Substitutions in a nanobody against a bacterial lipocalin-like protein

The target's only lysine sits on a strand at the binding site, among valine, leucine and isoleucine side chains and close to a glutamate. The target is a bacterial lipocalin-like domain-containing protein, and the binder is a nanobody (VHH). All structures and outcomes here come from a model's predictions, with nothing measured.

Target sequence: MITAEDVHGTWRLTAVRAVDASGAPLPDPYGPVPMGRLVLRPDGRMIAMVSDGRTALPPGAVRAYASYCGNYVVEDATLKTLVDAAHLPSMVGTIAVRRLELHDGELSLLPPRQPDGRQHDLRWERAGPA

Starting nanobody: QVQLQESGGGLVQAGGSLRLSCAASGGTKDITVMAWFRQAPGKAREFAAGIFPLFRKTDYEDSVKGRFTISRDNAKNTMYLQMNSLKPEDTAVYYCAATDDEDNVRVGDEDNMDYWGKGTQVTVSS

The predicted pose of the binder on its target:
């Protein structure tokens, strides 16, 4: 069972994949060059940010971006964060829930399925010691 | 489901102290927020204090901050509100409330609370 100690530290985003309700692949939600950092401190504080990392986007495109921070715990292989700041104000004062999978040093963060059944999978590698 | 029962209300002189208790039973492992709300005569019910048990985080309405302390004894499934330096303005029926919702939980939003106690009267005389 994954614990907070298993996931302490600083993580670099390597991929964000998406599937539809049937499990069929969708275009990558943060483009071909995702950029992000996830910091999970031993004191129970965390911050995450994820962005389309391309230097230039197509004309008219809006850069995909998400961020939040707060107090976290790991319970039943699930990362739960009581959000105190976020890119979306509506997240503040809520609990963000992400399922955790850890395979050969790669961390997957899985948010809940969206209302239309889409599932994102954010993949991370360690960027260095906590 | 979750059942809540308040106790500890009563009459106290201004400057005094009271400790309210809220005993929880039923599916208490899933509770994400517990809170105290209060309703003064002729007024809307308002948030007083709240706790996120999993995160050990507490929030207070500004007028009670520094005077009230919320806590929880997980072994007894009981939430407490220690009320010090009581003022006549604190006179109200105090309600214990809780929810097990994880997605849209704000301690100060009574509409998100799923479970309510029957209330306990606190009266602060001058």
């Amino acid at each position: 069972m994954i614990t907070a100690e298993d996931v302490h530290g600083t993580w670099r985003l390597t991929a964000v994949r998406a599937v539809d309700a049937s499990g069929a692949p969708l275009p990558d939600p943060y483009g071909p060059v995702p950029m992000g950092r996830l910091v999970l401190r031993p004191d129970g504080r965390m911050i995450a940010m994820v962005s389309d990392g391309r230097t230039a986007l197509p004309p008219g495109a809006v850069r995909a971006y998400a961020s939040y921070c707060g107090n976290y715990v790991v319970e039943d292989a699930t990362l739960k964060t009581l959000v105190d700041a976020a890119h979306l104000p509506s997240m503040v004062g809520t609990i963000a829930v992400r399922r955790l999978e850890l395979h050969d040093g790669e961390l997957s963060l899985l948010p809940p399925r969206q209302p239309d059944g889409r599932q994102h999978d954010l993949r991370w590698e360690r960027a260095g010691p906590a | 489901q979750v059942q809540l029962q308040e106790s500890g209300g009563g009459l106290v002189q201004a400057g005094g102290s009271l400790r309210l208790s809220c005993a929880a039973s039923g599916g208490t492992k899933d509770i994400t927020v517990m809170a105290w709300f209060r309703q003064a005569p002729g007024k809307a019910r308002e948030f007083a204090a709240g706790i996120f048990p999993l995160f050990r985080k507490t929030d207070y309405e500004d007028s009670v901050k520094g005077r009230f302390t919320i806590s929880r004894d997980n072994a007894k499934n009981t939430m407490y509100l220690q009320m010090n330096s009581l003022k006549p303005e604190d006179t109200a029926v105090y309600y214990c409330a809780a929810t097990d919702d994880e997605d849209n939980v704000r301690v100060g939003d009574e509409d998100n609370m799923d479970y309510w106690g029957k209330g306990t009267q606190v009266t602060v005389s001058s």

Residues are numbered sequentially along each chain, without an antibody numbering scheme. Each mutant is built on and compared with the current lead, which at first is the starting nanobody.

1. What happens when the nanobody takes F55I in CDR2 and N104I in CDR3? Result: The mutant scores far below the current lead. F55 lies against the target's N71, Y72, V73, K80, T81, L82 and I95, while N104 only grazes the target's T94. The model cannot place the mutant reliably. Branched isoleucine may cover this patch less well than a flat ring, though either substitution could be responsible.

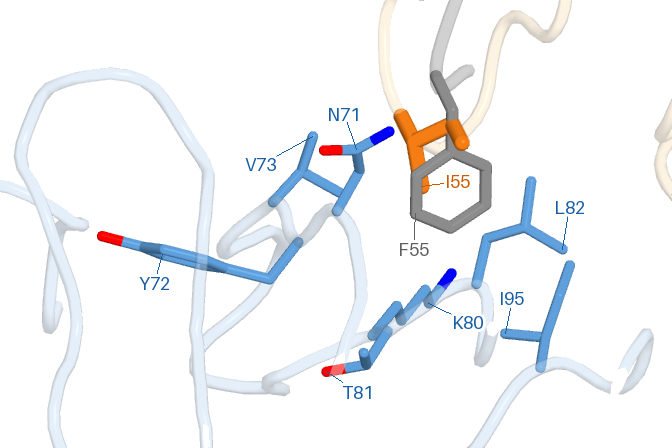
F55I beside target N71, Y72, V73, K80, T81, L82 and I95, with the old side chain gray, the new one orange and target residues blue. These views use one predicted model apiece and draw its polar contacts as dashes; the description keeps to bonds found in a majority of the models.

2. How does F55I fare alongside L54Y in CDR2 and R106M in CDR3? Result: The combination is predicted to diminish binding greatly. L54 rests on the target's V73 and E75, and R106 hydrogen-bonds to the backbone of target S90 and V92. Methionine's side chain cannot donate such bonds, but with no dependable arrangement predicted, the effects cannot be separated.

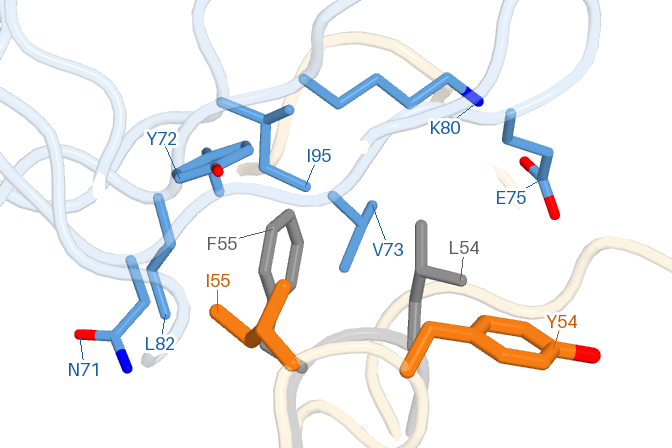
F55I and L54Y overlaid on the earlier pose, near target V73, E75, K80, L82 and I95.

3. What does F55A do by itself? Result: By the model, this mutant is much less likely to bind. Alanine leaves a methyl group where the ring spans the target's strands, and the docking becomes uncertain. As the only substitution, it suggests that the ring's broad contact anchors the interface.

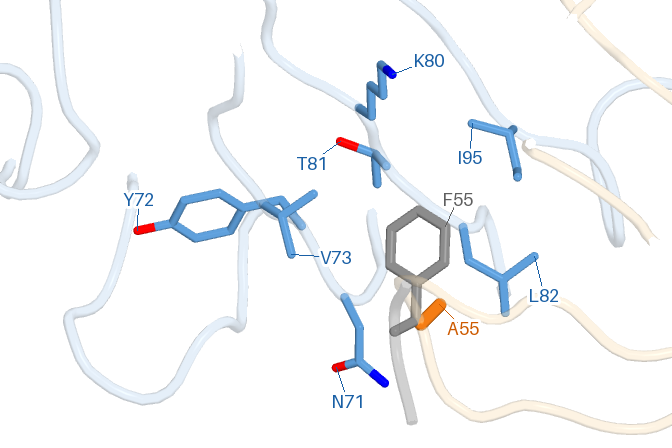
F55A beside target N71, Y72, V73, K80, T81, L82 and I95.

4. What comes of pairing F55I with R106K? Result: The pair scores far below the current lead and has no reliable placement. Lysine keeps the positive charge but lacks the forked tip with which arginine can reach the backbone of target S90 and V92. Since the ring at 55 is also gone, lysine's own effect is unknown.

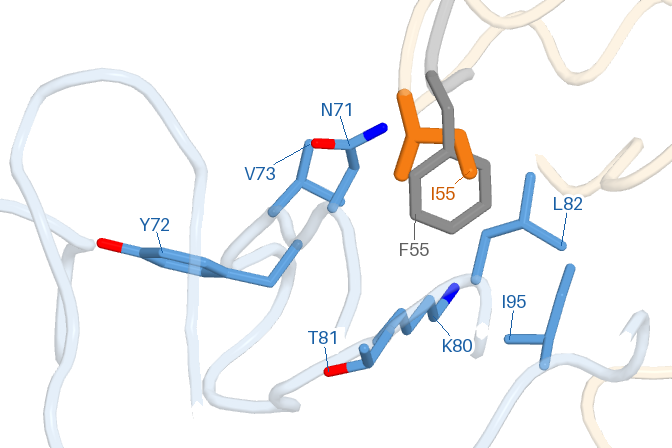
F55I with target N71, Y72, V73, K80, T81, L82 and I95.

5. How do E102Q and D103R act in CDR3? Result: They are predicted to diminish binding. E102 forms a salt bridge with the target's K80, and D103 brushes target T94. The mutant's position is unresolved. Neutralizing one acid and reversing the other's charge plausibly suits a site bearing K80 and R98 poorly.

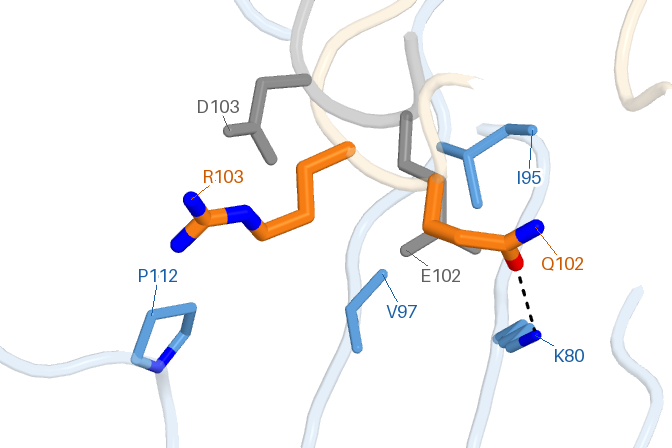
E102Q and D103R near target K80, I95, V97 and P112.

6. What follows from F52M, L54D and F55R, all in CDR2? Result: This mutant is far less likely to bind, by the model, which finds no trustworthy fit. F52 leans on the target's L82, beside the surface covered by L54 and F55. The substitutions probably bring too much charge to a largely nonpolar patch, and D54 could also repel target E75.

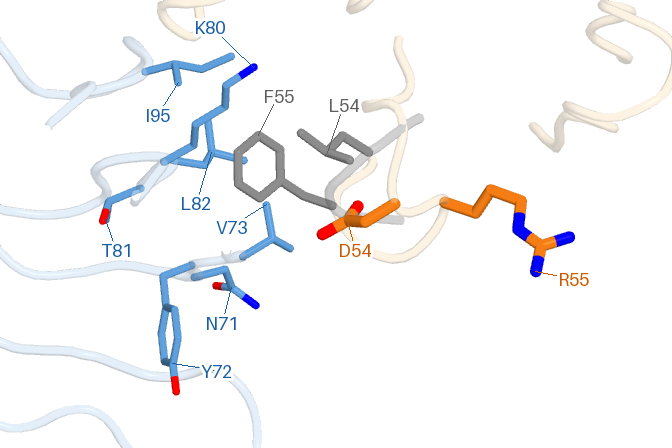
F55R and L54D overlaid on the earlier pose, near target V73, K80, L82 and I95.

7. What does T32S do in CDR1? Result: It scores above the starting nanobody and becomes the current lead. Threonine and serine alike only skim the target's I95. The gain appears in CDR3, where D103 now hydrogen-bonds to the backbone of target V97 and sits against V97 and P112. Removing a methyl group may let that loop settle differently, an indirect effect.

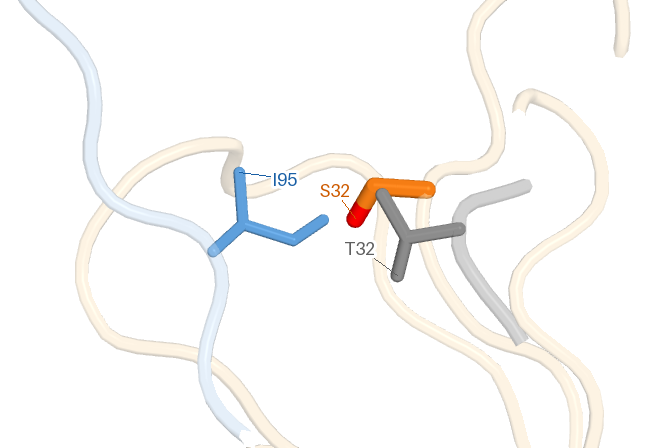
T32S next to target I95.

8. How does V105N in CDR3 affect the design? Result: A large drop in binding is predicted, with no dependable docking. The backbone of V105 hydrogen-bonds to that of the target's I95. Asparagine has the same backbone atoms, so the contact alone does not explain the drop. Valine's preference for an extended shape may hold the pairing in place.

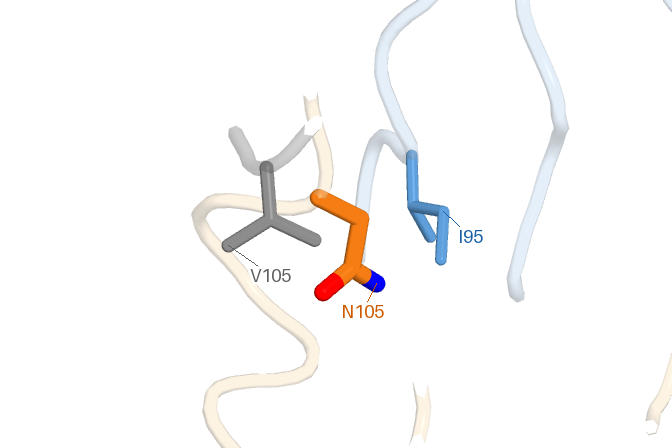
V105N overlaid on the earlier pose, beside target I95.

9. What is the effect of F55L alone? Result: The mutant scores far below the current lead. F55 here covers target Y72, V73, K80, T81, L82 and I95, whereas the leucine version cannot be placed with confidence. Leucine is also hydrophobic, so the patch seems to need the ring's size or flatness as well.

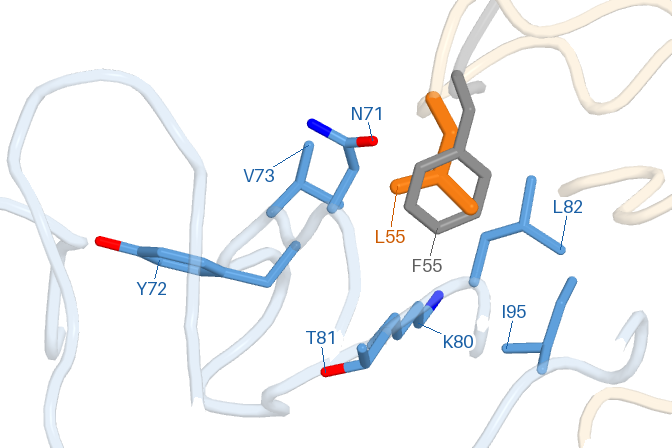
F55L beside target N71, Y72, V73, K80, T81, L82 and I95.

10. What do F55S and V105A do together? Result: By the model, they make the nanobody much less likely to bind, and its placement is uncertain. Small, polar serine replaces the ring over target L82 and I95, and alanine replaces the valine whose backbone pairs with I95. The earlier substitutions at 55 suggest that F55S could suffice to explain this.

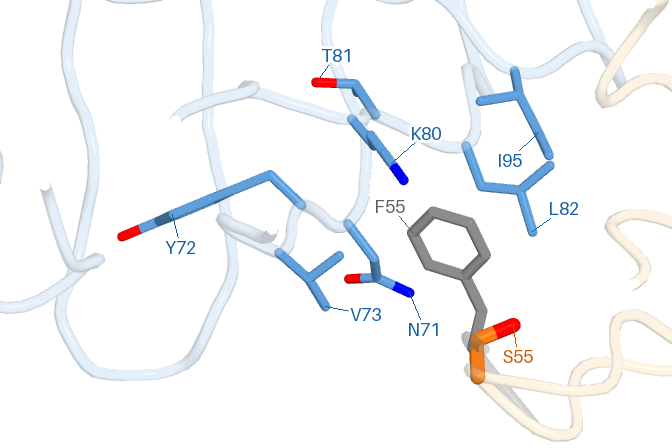
F55S overlaid on the earlier pose, near target Y72, V73, K80, L82 and I95.

11. How does CDR3 respond to V105A, R106F and G108L? Result: The trio is predicted to diminish binding sharply, leaving no reliable arrangement. V105 pairs with target I95, R106 bonds to the backbone of S90 and V92 while lying along T94, and G108 has no consistent target contact. Phenylalanine cannot replace arginine's hydrogen bonds, and the other two substitutions may reshape the loop.

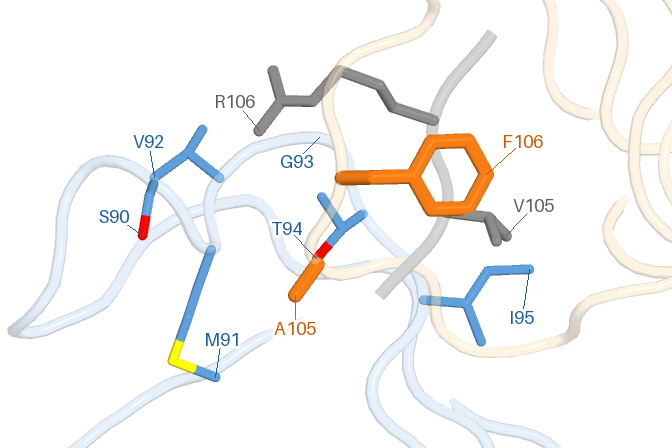
R106F and V105A overlaid on the earlier pose, near target S90, V92, G93, T94 and I95.

12. What happens with F52W, D103E and R106E? Result: The mutant scores below the current lead, and the nanobody shifts on the target. W52 keeps target L82 but loses I95. E103 gives up V97 and P112 and merely grazes T94, while E106 trades the S90, V92 and T94 contacts for a faint touch on G93. The E102 salt bridge to target K80 and the N104 backbone bond to I95 also disappear. The nanobody's K57 finds target N71 and a salt bridge with D84, but nears the like-charged R45. Losing arginine's hydrogen bonds could help explain the shift.

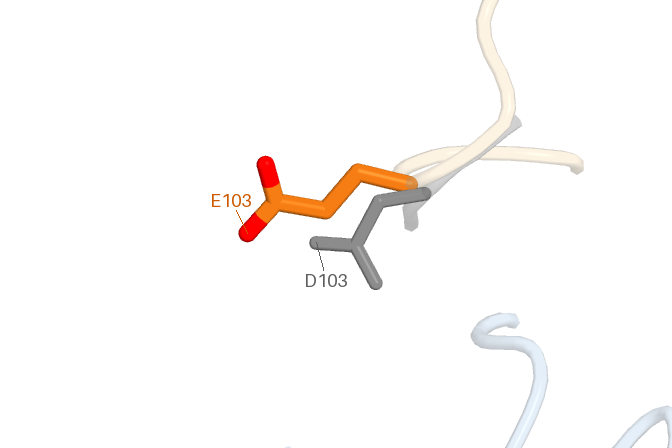
D103E, with the old binder overlaid on the new pose and no target residue close enough to draw.

13. What comes of F52L, E102D and G108N? Result: The set is predicted to boost binding, and all three carry forward in the current lead. D102 keeps the salt bridge with target K80, nestles against K80 and V97, and no longer sits near the like-charged E75. L52 retains target I95 but not L82, F55 loses Y72 and V73, and position 108 still makes no lasting contact. The shorter acid may keep the attraction while shedding a repulsion, although it is not tested alone.

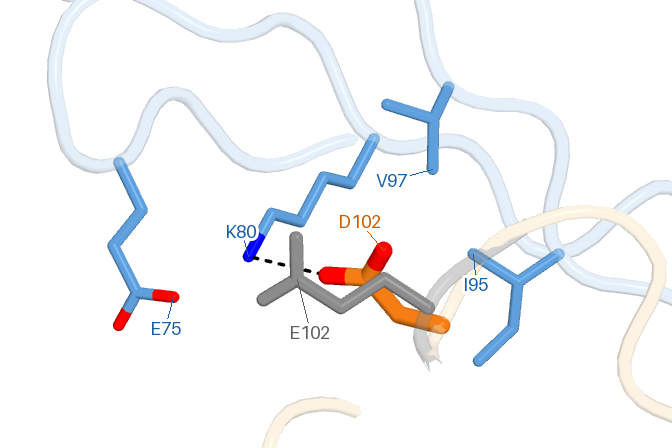
E102D among target E75, K80, I95 and V97.

14. What does V105Y do? Result: The mutant is far less likely to bind, by the model. In place of valine's backbone pairing with target I95, there is no dependable docking. Tyrosine also tolerates strands well, so shape preference cannot be the whole story. With asparagine faring similarly, a compact, nonpolar side chain seems to matter.

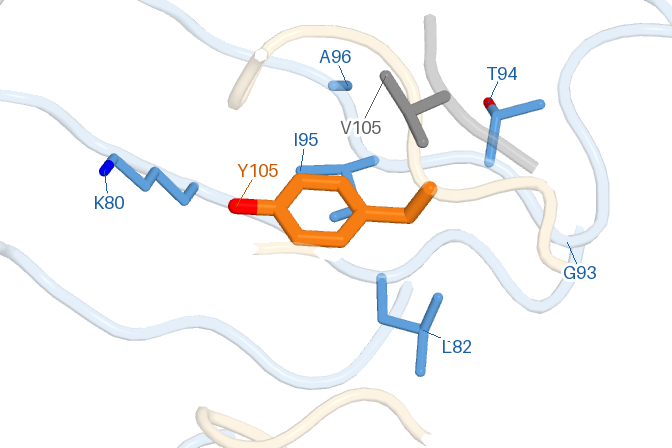
V105Y overlaid on the earlier pose, near target K80, L82, T94, I95 and A96.

15. How does D103W fare? Result: It scores far below the current lead. D103 sits against the target's V97 and P112, and the tryptophan mutant cannot be positioned reliably. Although those neighbors are nonpolar, the large ring may crowd them, and it removes a negative charge near target R98.

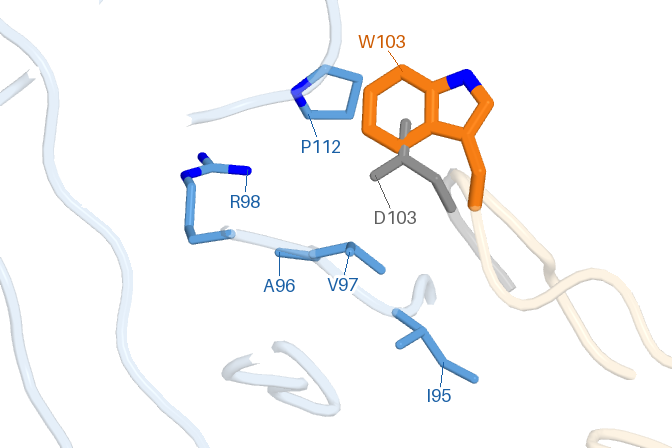
D103W beside target I95, A96, V97, R98 and P112.

16. What follows from the reversions L52F and D102E together with D103G? Result: Predicted binding is greatly diminished. F52 regains target L82, F55 regains Y72 and V73, and E102 keeps the K80 salt bridge but loses V97. G103 leaves P112 and only skims I95 and V97, and the V105 backbone bond to I95 disappears. The recovered CDR2 contacts apparently cannot offset a looser CDR3.

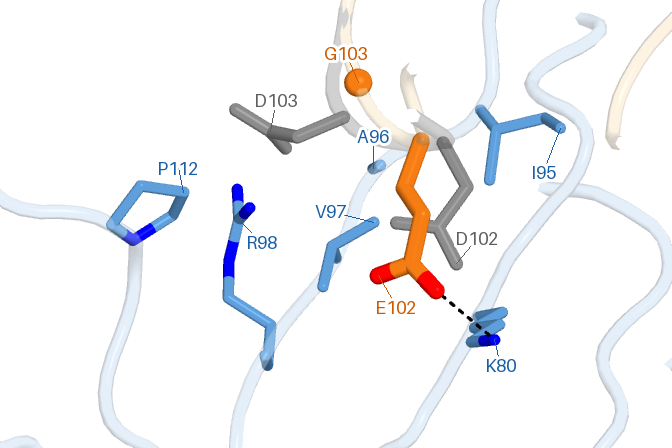
D102E and D103G near target K80, I95, V97, R98 and P112.

17. What do D103E and N104G do together? Result: This mutant scores far above the current lead and replaces it. E103 keeps target V97 and P112, and adds a hydrogen bond to the V97 backbone and a salt bridge with R98. G104 preserves the backbone bond to target I95, while D102 loses some close contact with K80. Glutamate's reach and glycine's flexibility may work together. D103E also appears in the lower-scoring mutant 12, so its value may depend on the surrounding residues.

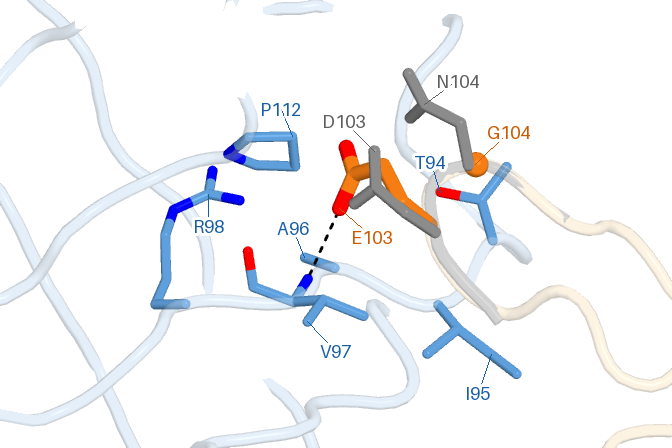
D103E and N104G along target T94, I95, A96, V97, R98 and P112.

18. What is the effect of L54I and R106P? Result: By the model, the pair leaves the nanobody much less likely to bind. I54 keeps target V73 but loses E75. P106 still touches T94 but lacks the hydrogen bonds to S90 and V92, and V105 loses its backbone bond to I95, even as F55 recovers Y72 and V73. Proline's rigid ring may distort the neighboring pairing.

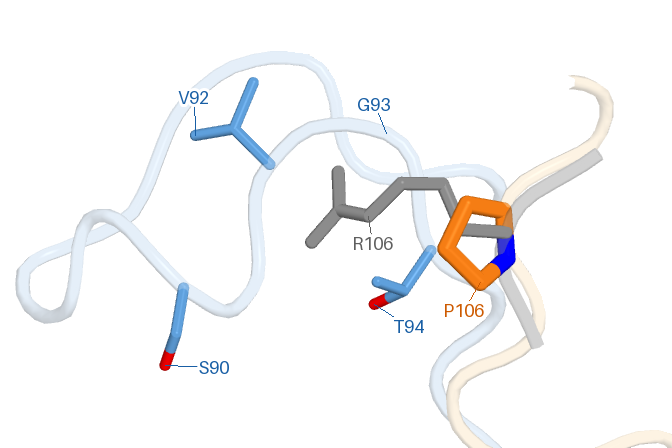
R106P beside target S90, V92, G93 and T94.

The best design overall is mutant 17, which carries T32S, F52L, E102D, D103E, N104G and G108N. It scores far above the starting nanobody, and its interface is predicted with confidence.

Final nanobody: QVQLQESGGGLVQAGGSLRLSCAASGGTKDISVMAWFRQAPGKAREFAAGILPLFRKTDYEDSVKGRFTISRDNAKNTMYLQMNSLKPEDTAVYYCAATDDDEGVRVNDEDNMDYWGKGTQVTVSS

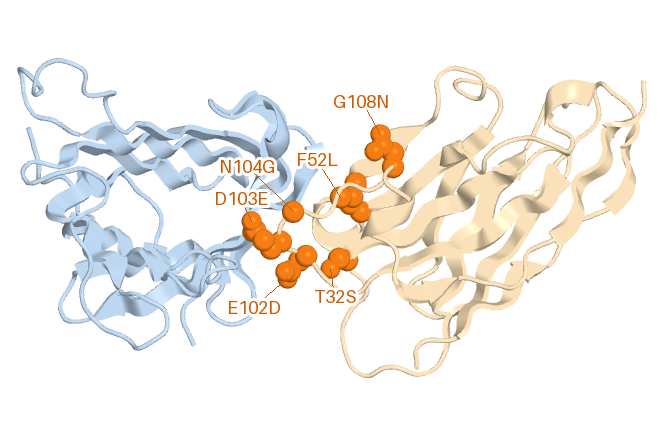
The final complex, with the target pale blue, the nanobody pale orange and side chains that differ from the start as orange spheres.

What does this target want from a binder? In CDR2, the predictions favor phenylalanine at 55, spread over target N71, K80, T81, L82 and I95. Leucines flank it in the final design, with L52 on target L82 and I95, and L54 on V73 and E75.

In CDR3, they favor aspartate at 102 for the target's K80, and glutamate at 103 for R98, V97 and P112. Glycine at 104 and valine at 105 pair their backbones with target I95, and arginine at 106 reaches the backbone of S90 and V92. Serine at 32 appears to help this loop indirectly. Of these choices, only those at 32, 55 and 105 are supported by single substitutions, along with a preference for aspartate over tryptophan at 103.

The predictions argue against a smaller or nonaromatic residue at 55, a polar or bulky one at 105, and losing the acid at 103. Every mutant that replaces R106 or removes the charge at 102 also scores lower, though always with other substitutions present.